Scientist: How does a nanobody grip a helical surface where greasy leucines and a phenylalanine lie beside polar and positively charged side chains? That is the problem posed by this site on a DUF7793 domain-containing protein from Imperialibacter.

The target sequence is: MIENQYIKIWVEDNIMFGYYKVDEVSLEVANHMITTRVEACGEKTYPFLGDVSSVKTITKDARSAFAEGEGIKNMNACALVVGSPVNRLLGNFFLSVSKPTIPTRLFTSQEDALSWLSTFKKEKVD

The starting nanobody is: QVQLQESGGGLVQPGGSLRLSCAASGRLARERLTSWFRQAPGKEREFVATAYSASGLTFYADSVQGRFTVSRDNAKNTVYLQMNSLKPEDTAVYYCAILQDDDSGIPKLYWGQGTQVTVSS

Computed backbone of the complex, before any changes:
């Protein structure tokens, strides 16, 4: 588990979880969050569950940073858990305009998010 | 400046239908998201449905799925909410809202004034 002022990251059952702690996400904040997540992954790729229920706003350049490059590095699927109606609108807006290049979906329940992410786990053979 | 005006509210019997309109004016970004919310007396404003003008993306709250339909007329810059099979629980002030980035890249949510829908015998 890694935690700083921006994000809390942990792994459970081969899924990486992120709780986003900052309500106003600028590009600078986004870069800190992304750097922390990528460092936590090391060389491994995880399905990712991001709890963004505390996020109230996110700038256009921050949305771009999350949607490509380092923002999706070592991530093969992303489930975003939203809370409030405005938070859900912001998530839908992100998906509609930034269009991440990996499978990405919004959920209002962590249980549903985990169920969807389970289809992206890497199974070990041999 | 974006201005929003809802219309089409009124009094209707259970099982009836209403069609709400949300007209937007002023300068608009090419990408925006138009949503319907409602607020019943003593309750928080709750999400009803959303329509995104560029992609055709739509979503509905579980409580209205299958009964309400959102549509758009881009030539008139108007979004509609068709409400069928209305129930007393649908009684609320209905608001439209538009989410779009301002000139600084900060998303802003713009609200209309609301239109009253009352479902009662």
């Amino acid at each position: 588990m890694i935690e700083n002022q921006y994000i809390k990251i942990w792994v459970e059952d081969n899924i990486m979880f992120g709780y986003y702690k900052v309500d106003e996400v600028s590009l600078e904040v986004a870069n800190h969050m992304i750097t922390t997540r990528v460092e936590a992954c090391g060389e491994k790729t995880y399905p990712f569950l991001g709890d963004v229920s505390s996020v109230k706003t996110i700038t256009k350049d921050a949305r771009s940073a999350f949607a490509e490059g380092e923002g999706i590095k070592n991530m093969n699927a992303c489930a975003l858990v939203v809370g409030s109606p405005v938070n859900r609108l912001l998530g839908n807006f992100f998906l509609s305009v930034s269009k991440p290049t990996i499978p990405t979906r919004l959920f209002t329940s962590q249980e549903d998010a985990l169920s969807w992410l389970s289809t992206f786990k890497k199974e070990k053979v041999d | 400046q974006v201005q929003l005006q809802e219309s089409g509210g009124g009094l209707v019997q259970p099982g009836g239908s209403l069609r709400l309109s949300c007209a937007a004016s002023g300068r608009l970004a090419r990408e925006r998201l138009t949503s319907w919310f409602r607020q019943a007396p003593g309750k928080e404003r709750e999400f009803v449905a959303t329509a995104y003008s560029a992609s055709g993306l739509t979503f509905y709250a579980d409580s209205v799925q299958g009964r309400f339909t959102v549509s758009r007329d881009n030539a008139k810059n108007t979004v509609y909410l068709q409400m069928n099979s209305l129930k007393p629980e649908d009684t609320a002030v209905y608001y439209c809202a538009i989410l779009q980035d301002d000139d600084s890249g900060i998303p802003k949510l713009y609200w209309g004034q609301g239109t009253q829908v009352t479902v009662s015998s």

Colleague: The complexes are models, and every binding outcome is a prediction drawn from them. Numbering runs sequentially along each chain, with no antibody scheme. Every edit is in the binder, and each variant is built on and compared with the incumbent, the best design so far.

Scientist: Take D101Q in CDR3. Asp101 lies against target Lys60 and Phe93 and forms a salt bridge with Arg63.

Colleague: It comes out far behind in the prediction, with no reliable placement on the target. Glutamine is longer and neutral, so losing the charge pairing with Arg63 is a likely cause.

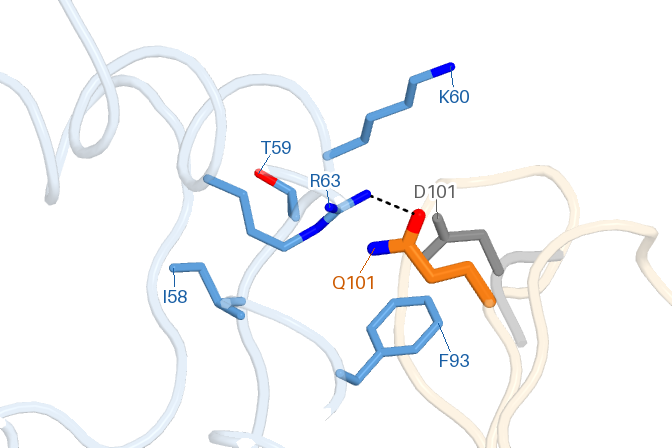
D101Q is shown near target Lys60, Arg63 and Phe93, with the old side chain gray, the new one orange and target residues blue. Dashes in these pictures mark polar contacts in a single prediction; the text goes by what most predictions agree on, which may be fewer bonds.

Scientist: What about T50V with L99Y? Thr50 in CDR2 grazes target Leu89 and Asn92, while Leu99 in CDR3 nestles against Leu89, Leu90 and Phe93.

Colleague: The prediction puts the pair behind, and the binding mode is uncertain. Valine removes a hydroxyl and tyrosine brings a bulky, polar-tipped ring to a greasy patch. Either could be responsible.

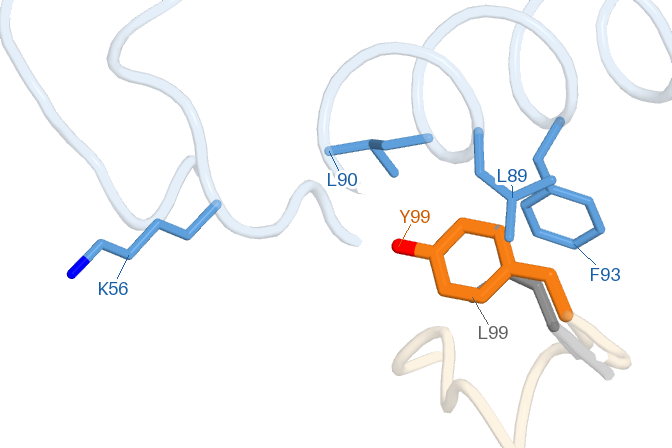
L99Y is shown with target Leu89, Leu90 and Phe93.

Scientist: And L99N alone, at that same hydrophobic cluster?

Colleague: Far behind, and the model settles on no convincing complex. Asparagine is roughly leucine's shape but polar, which suggests that this spot needs a nonpolar side chain.

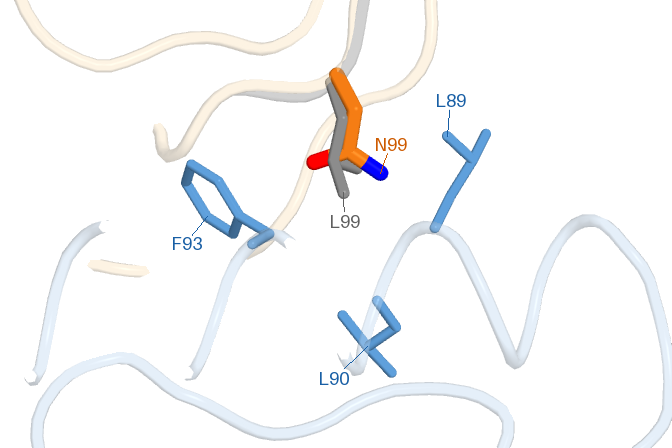
L99N is overlaid on the earlier design's pose beside target Leu89, Leu90 and Phe93.

Scientist: L109I changes a CDR3 leucine that rests on target Leu89. How does it fare?

Colleague: It comes out far ahead in the prediction and becomes the incumbent. Ile109 keeps Leu89 and also reaches target Val86. In CDR2, Leu57 gains contact with target Ser96, and Phe59 with Leu95. Moving the branch nearer the backbone may improve the local fit and seat the whole binder better.

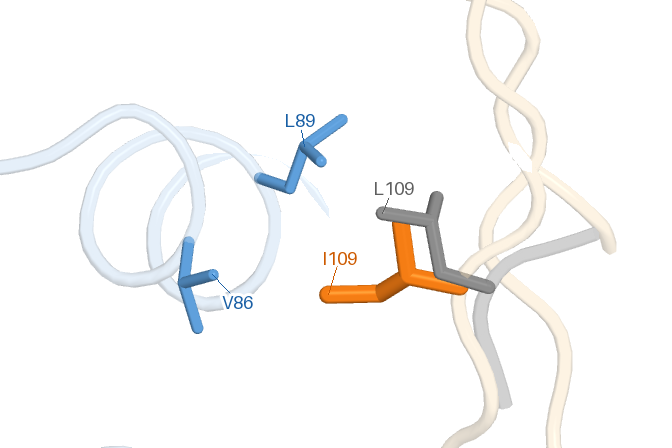
L109I is shown with target Val86 and Leu89.

Scientist: How about F59L with L99F? Phe59 covers target Asn92 and Leu95, and Leu99 meets Leu89, Leu90 and Phe93.

Colleague: That swap falls far behind. Phe99 keeps the same partners, but Leu59 misses Leu95, and binder Asp101 loses its contact with target Lys60. The shorter reach at 59, crowding at 99, or both may be the cost.

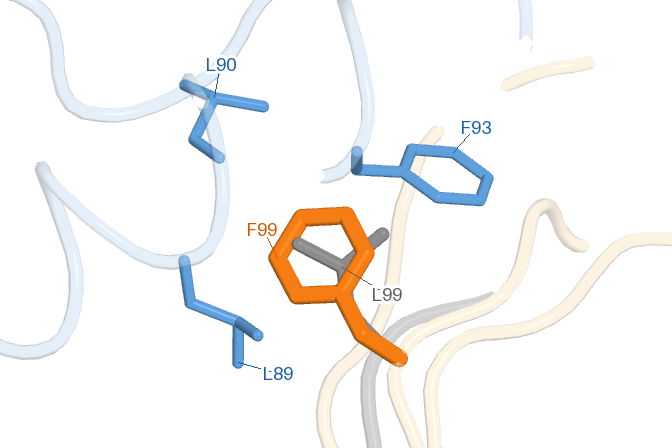
L99F is shown with target Leu89, Leu90 and Phe93.

Scientist: R32Y comes with A97S. Arg32 in CDR1 only brushes target Phe93, and Ala97 in CDR3 only brushes Leu89.

Colleague: This variant comes out ahead, and both edits carry forward. Tyr32 and Ser97 make the same marginal contacts as before, so the interface doesn't explain the gain, and neither edit can take sole credit.

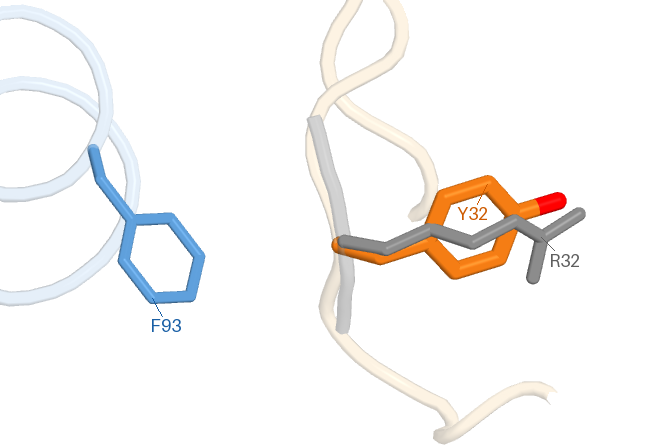
R32Y is shown with target Phe93.

Scientist: What does L57G do? Leu57 leans on target Ser96.

Colleague: It lands far behind in the prediction. Gly57 makes no lasting contact. Binder Leu33 gains target Leu89, but Phe59 leaves Leu95, and framework Trp111 leaves Pro85 and Leu89. Removing the side chain and loosening the backbone probably unsettles packing well beyond CDR2.

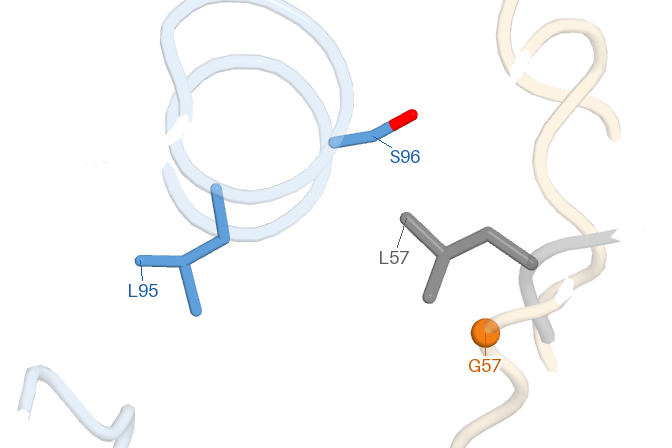
L57G is shown with target Leu95 and Ser96.

Scientist: Consider Y52L with L99Y. Tyr52 in CDR2 spans target Ser96 and Val97, and Leu99 sits on Leu89, Leu90 and Phe93.

Colleague: The pair comes out far behind, and the binder shifts. Leu52 now meets target Phe93, while Tyr99 meets Leu90 and Phe94. Framework Phe47 gains target Leu89, but Phe37 loses Pro85 and Leu89, and binder Leu33 loses Asn92. A ring at 99 may be too large for the original fit, though it has never been tried alone.

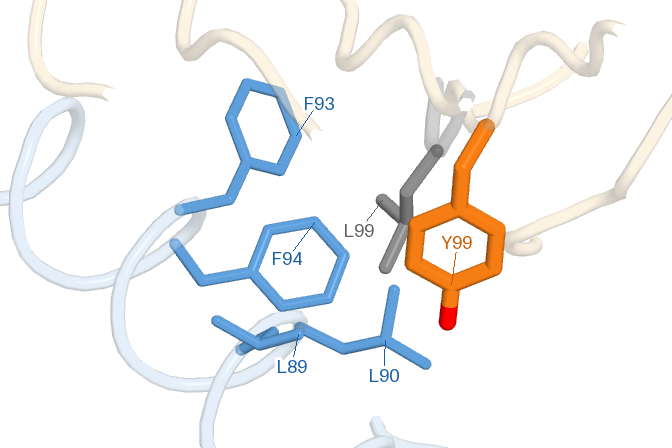
L99Y is shown with target Leu89, Leu90, Phe93 and Phe94.

Scientist: And L33H with Y52T? Leu33 in CDR1 contacts target Asn92 and Phe93, with Tyr52 again on Ser96 and Val97.

Colleague: The prediction leaves it far behind. His33 keeps both partners and adds a hydrogen bond to Ser96, but Thr52 hardly reaches that serine. Binder Phe59 and Trp111 lose target Leu95 and Pro85, respectively. The new bond apparently cannot offset the lost packing.

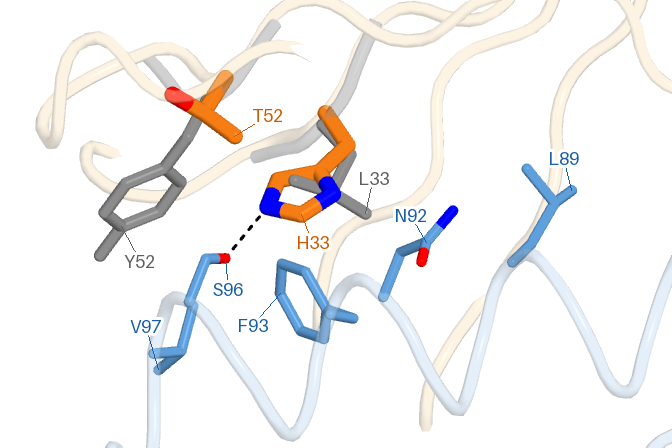
L33H and Y52T are shown with target Asn92, Phe93, Ser96 and Val97.

Scientist: What of L33I with T50N? Leu33 lies against target Asn92 and Phe93, and Thr50 just skims Asn92.

Colleague: Together they finish far behind. Ile33 trades Asn92 for Leu89, and Asn50 touches both only lightly. Binder Tyr52 leaves target Val97 for Asn92, hydrogen bonding to its backbone, while Leu57 loses Ser96 and Phe59 loses Asn92. The rearranged CDR2 contacts may be the problem, but either edit could cause them.

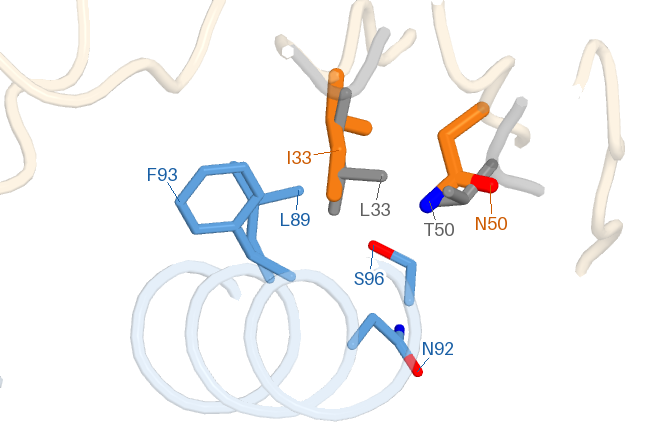
L33I and T50N are shown with target Leu89, Asn92, Phe93 and Ser96.

Scientist: D101G replaces the aspartate that touches target Lys60 and Phe93 and pairs with Arg63. What happens?

Colleague: It comes out far behind, without a dependable docking arrangement. Glycine and glutamine differ greatly in size but both lack the negative charge, which strengthens the case for the salt bridge.

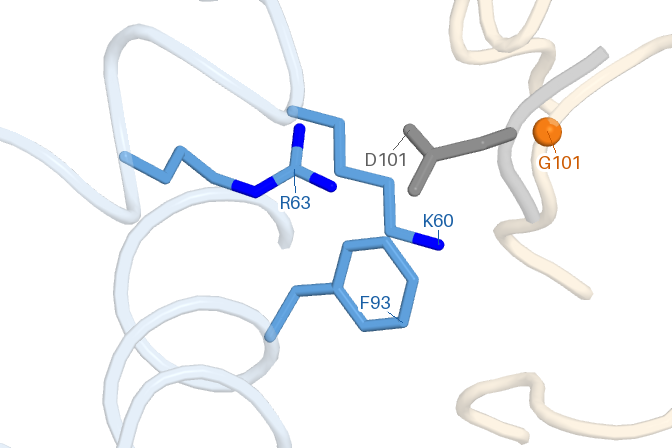
D101G is overlaid on the earlier design's pose beside target Lys60, Arg63 and Phe93.

Scientist: Now L33I with G56P. Leu33 touches target Asn92 and Phe93, and Gly56 in CDR2 has no consistent target partner.

Colleague: This pair comes out ahead in the prediction and forms the new incumbent. Ile33 keeps Asn92 and Phe93 and adds Leu89. Pro56 makes no stable contact but may stiffen its loop. The credit can't be divided, though evidently isoleucine at 33 can work, which casts suspicion on the earlier T50N.

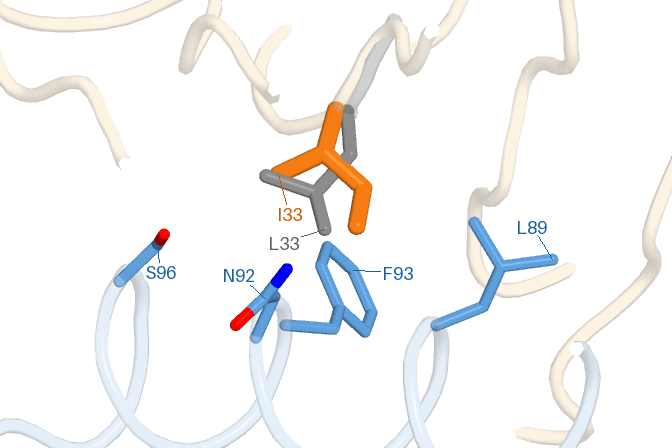
L33I is shown with target Leu89, Asn92 and Phe93.

Scientist: How does L57I compare, where leucine rests on target Ser96?

Colleague: It comes out about level, so the incumbent keeps Leu57. Ile57 makes the same contact. Given the glycine result, bulk seems to matter here more than branching.

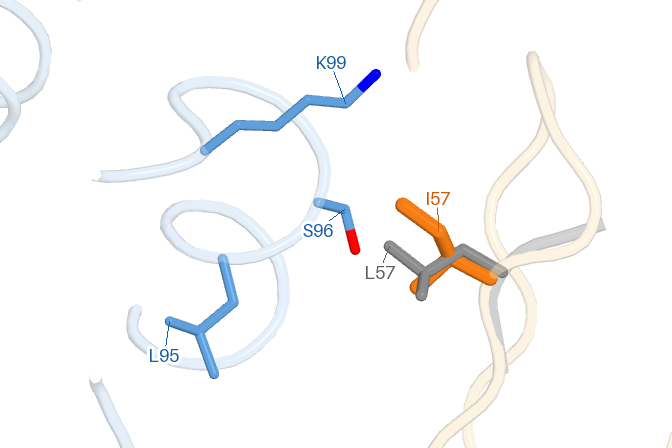
L57I is shown with target Leu95, Ser96 and Lys99.

Scientist: Take I33V with S97T. Ile33 contacts target Leu89, Asn92 and Phe93, and Ser97 now sits against Leu89.

Colleague: The variant drops far behind. Val33 misses Asn92, and Thr97 only grazes Leu89. Binder Thr50 loses a hydrogen bond to target Asn92, Tyr52 leaves Val97 to touch and bond with Asn92, and Leu57 loses Ser96. One methyl removed and another added seem enough to disturb a close fit.

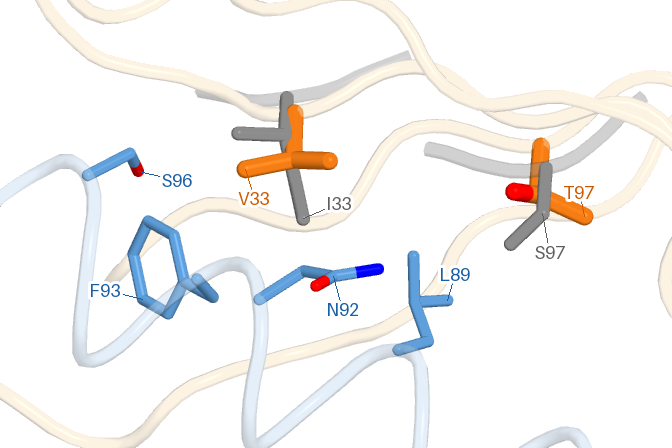
I33V and S97T are shown with target Leu89, Asn92, Phe93 and Ser96.

Scientist: What about L57Y with P107V? Leu57 meets target Ser96, and Pro107 in CDR3 lies against Ile58 and Leu90.

Colleague: Far behind in the prediction. Tyr57 merely brushes target Asn92, and Val107 keeps only Leu90. Binder Phe59 loses Asn92 and Leu95, and Trp111 loses Pro85. Tyrosine may be too bulky, or CDR3 may need proline's rigid ring.

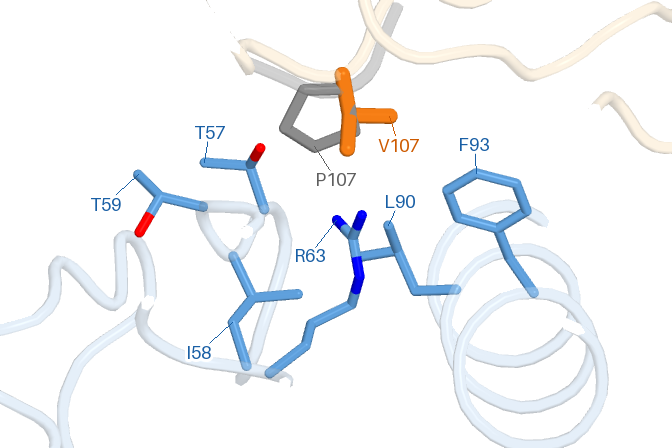
P107V is shown with target Ile58, Leu90 and Phe93.

Scientist: And Y32I with T50H? Tyr32 lightly touches target Phe93, and Thr50 hydrogen bonds to Asn92.

Colleague: These also come out far behind. Ile32 remains marginal, while His50 presses against Asn92 without the bond. Binder Leu57 loses target Ser96, and Phe59 loses Asn92 and Leu95. The larger histidine plausibly pushes CDR2 away, although Y32I may contribute.

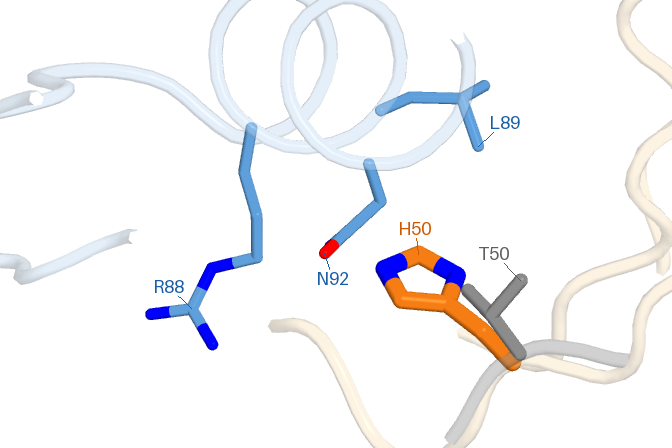
T50H is shown with target Arg88, Leu89 and Asn92.

Scientist: How do Y52N and P107Y fare? Tyr52 covers target Ser96 and Val97, and Pro107 covers Ile58 and Leu90.

Colleague: The prediction puts them far behind, with the binder displaced. Asn52 hydrogen bonds to Ser96 but gives up Val97, and Tyr107 misses Ile58. Binder Ile33 loses target Leu89, and Asp101 loses Lys60. Again, a new hydrogen bond seems poor compensation for lost packing.

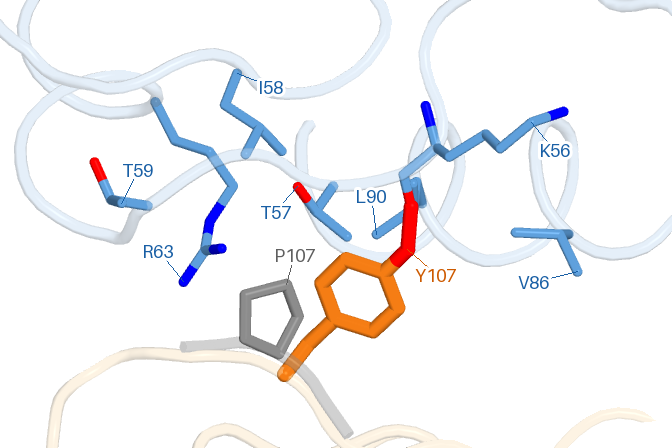
P107Y is shown with target Ile58, Arg63, Val86 and Leu90.

Scientist: What about I33K with P107G? Ile33 meets target Leu89, Asn92 and Phe93, and Pro107 meets Ile58 and Leu90.

Colleague: It comes out far behind, and no trustworthy complex emerges. Lysine brings a charge to a largely greasy surface, and glycine removes both the ring and its backbone restraint. Either could undermine the interface.

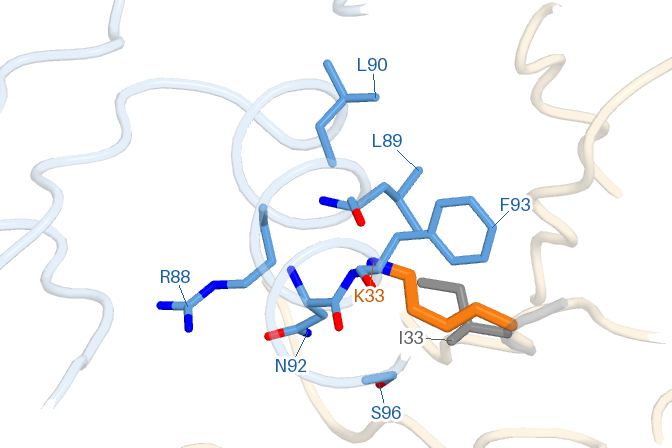
I33K is overlaid on the earlier design's pose beside target Leu89, Asn92 and Phe93.

Scientist: Which design is best overall?

Colleague: The one carrying R32Y, L33I, G56P, A97S and L109I. It comes out far ahead of the start in the prediction, with a confidently modeled interface.

Its sequence is: QVQLQESGGGLVQPGGSLRLSCAASGRLAREYITSWFRQAPGKEREFVATAYSASPLTFYADSVQGRFTVSRDNAKNTVYLQMNSLKPEDTAVYYCSILQDDDSGIPKIYWGQGTQVTVSS

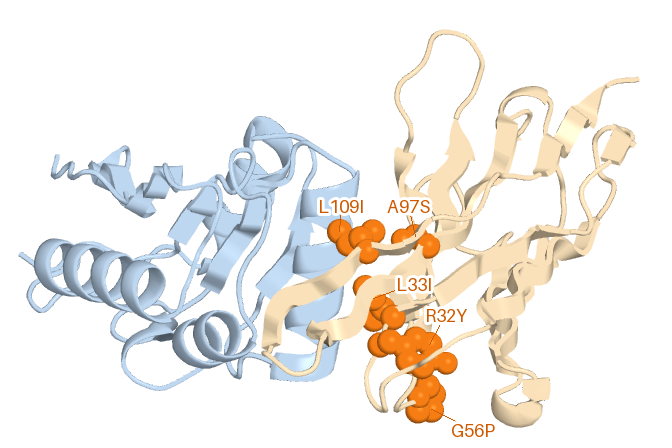
The whole final complex is shown with the target pale blue, the binder pale orange and side chains that differ from the start as orange spheres.

Scientist: So what does this target want from a binder?

Colleague: The predictions favor closely fitted aliphatic side chains over target Val86, Leu89, Leu90 and Phe93, supplied by binder Ile33, Leu99 and Ile109. Framework Phe37 and Trp111 add cover over target Pro85 and Leu89. They also favor a negative charge at binder 101 facing target Arg63, beside the backbone hydrogen bond from binder Gly105 to target Lys60.

In CDR2, the favored set is a small hydroxyl at 50 for target Asn92, leucine or isoleucine at 57 for Ser96, and aromatic rings at 52 and 59 reaching Val97 and Leu95. In CDR3, Pro107 covers target Ile58 and Leu90. The evidence for 50, 52, 59 and 107 is less certain because it comes only from paired edits.

The predictions most clearly disfavor neutral replacements at 101, a polar residue at 99 and glycine at 57. More tentatively, they argue against rings at 99, charge at 33 and trading away packing for an extra hydrogen bond.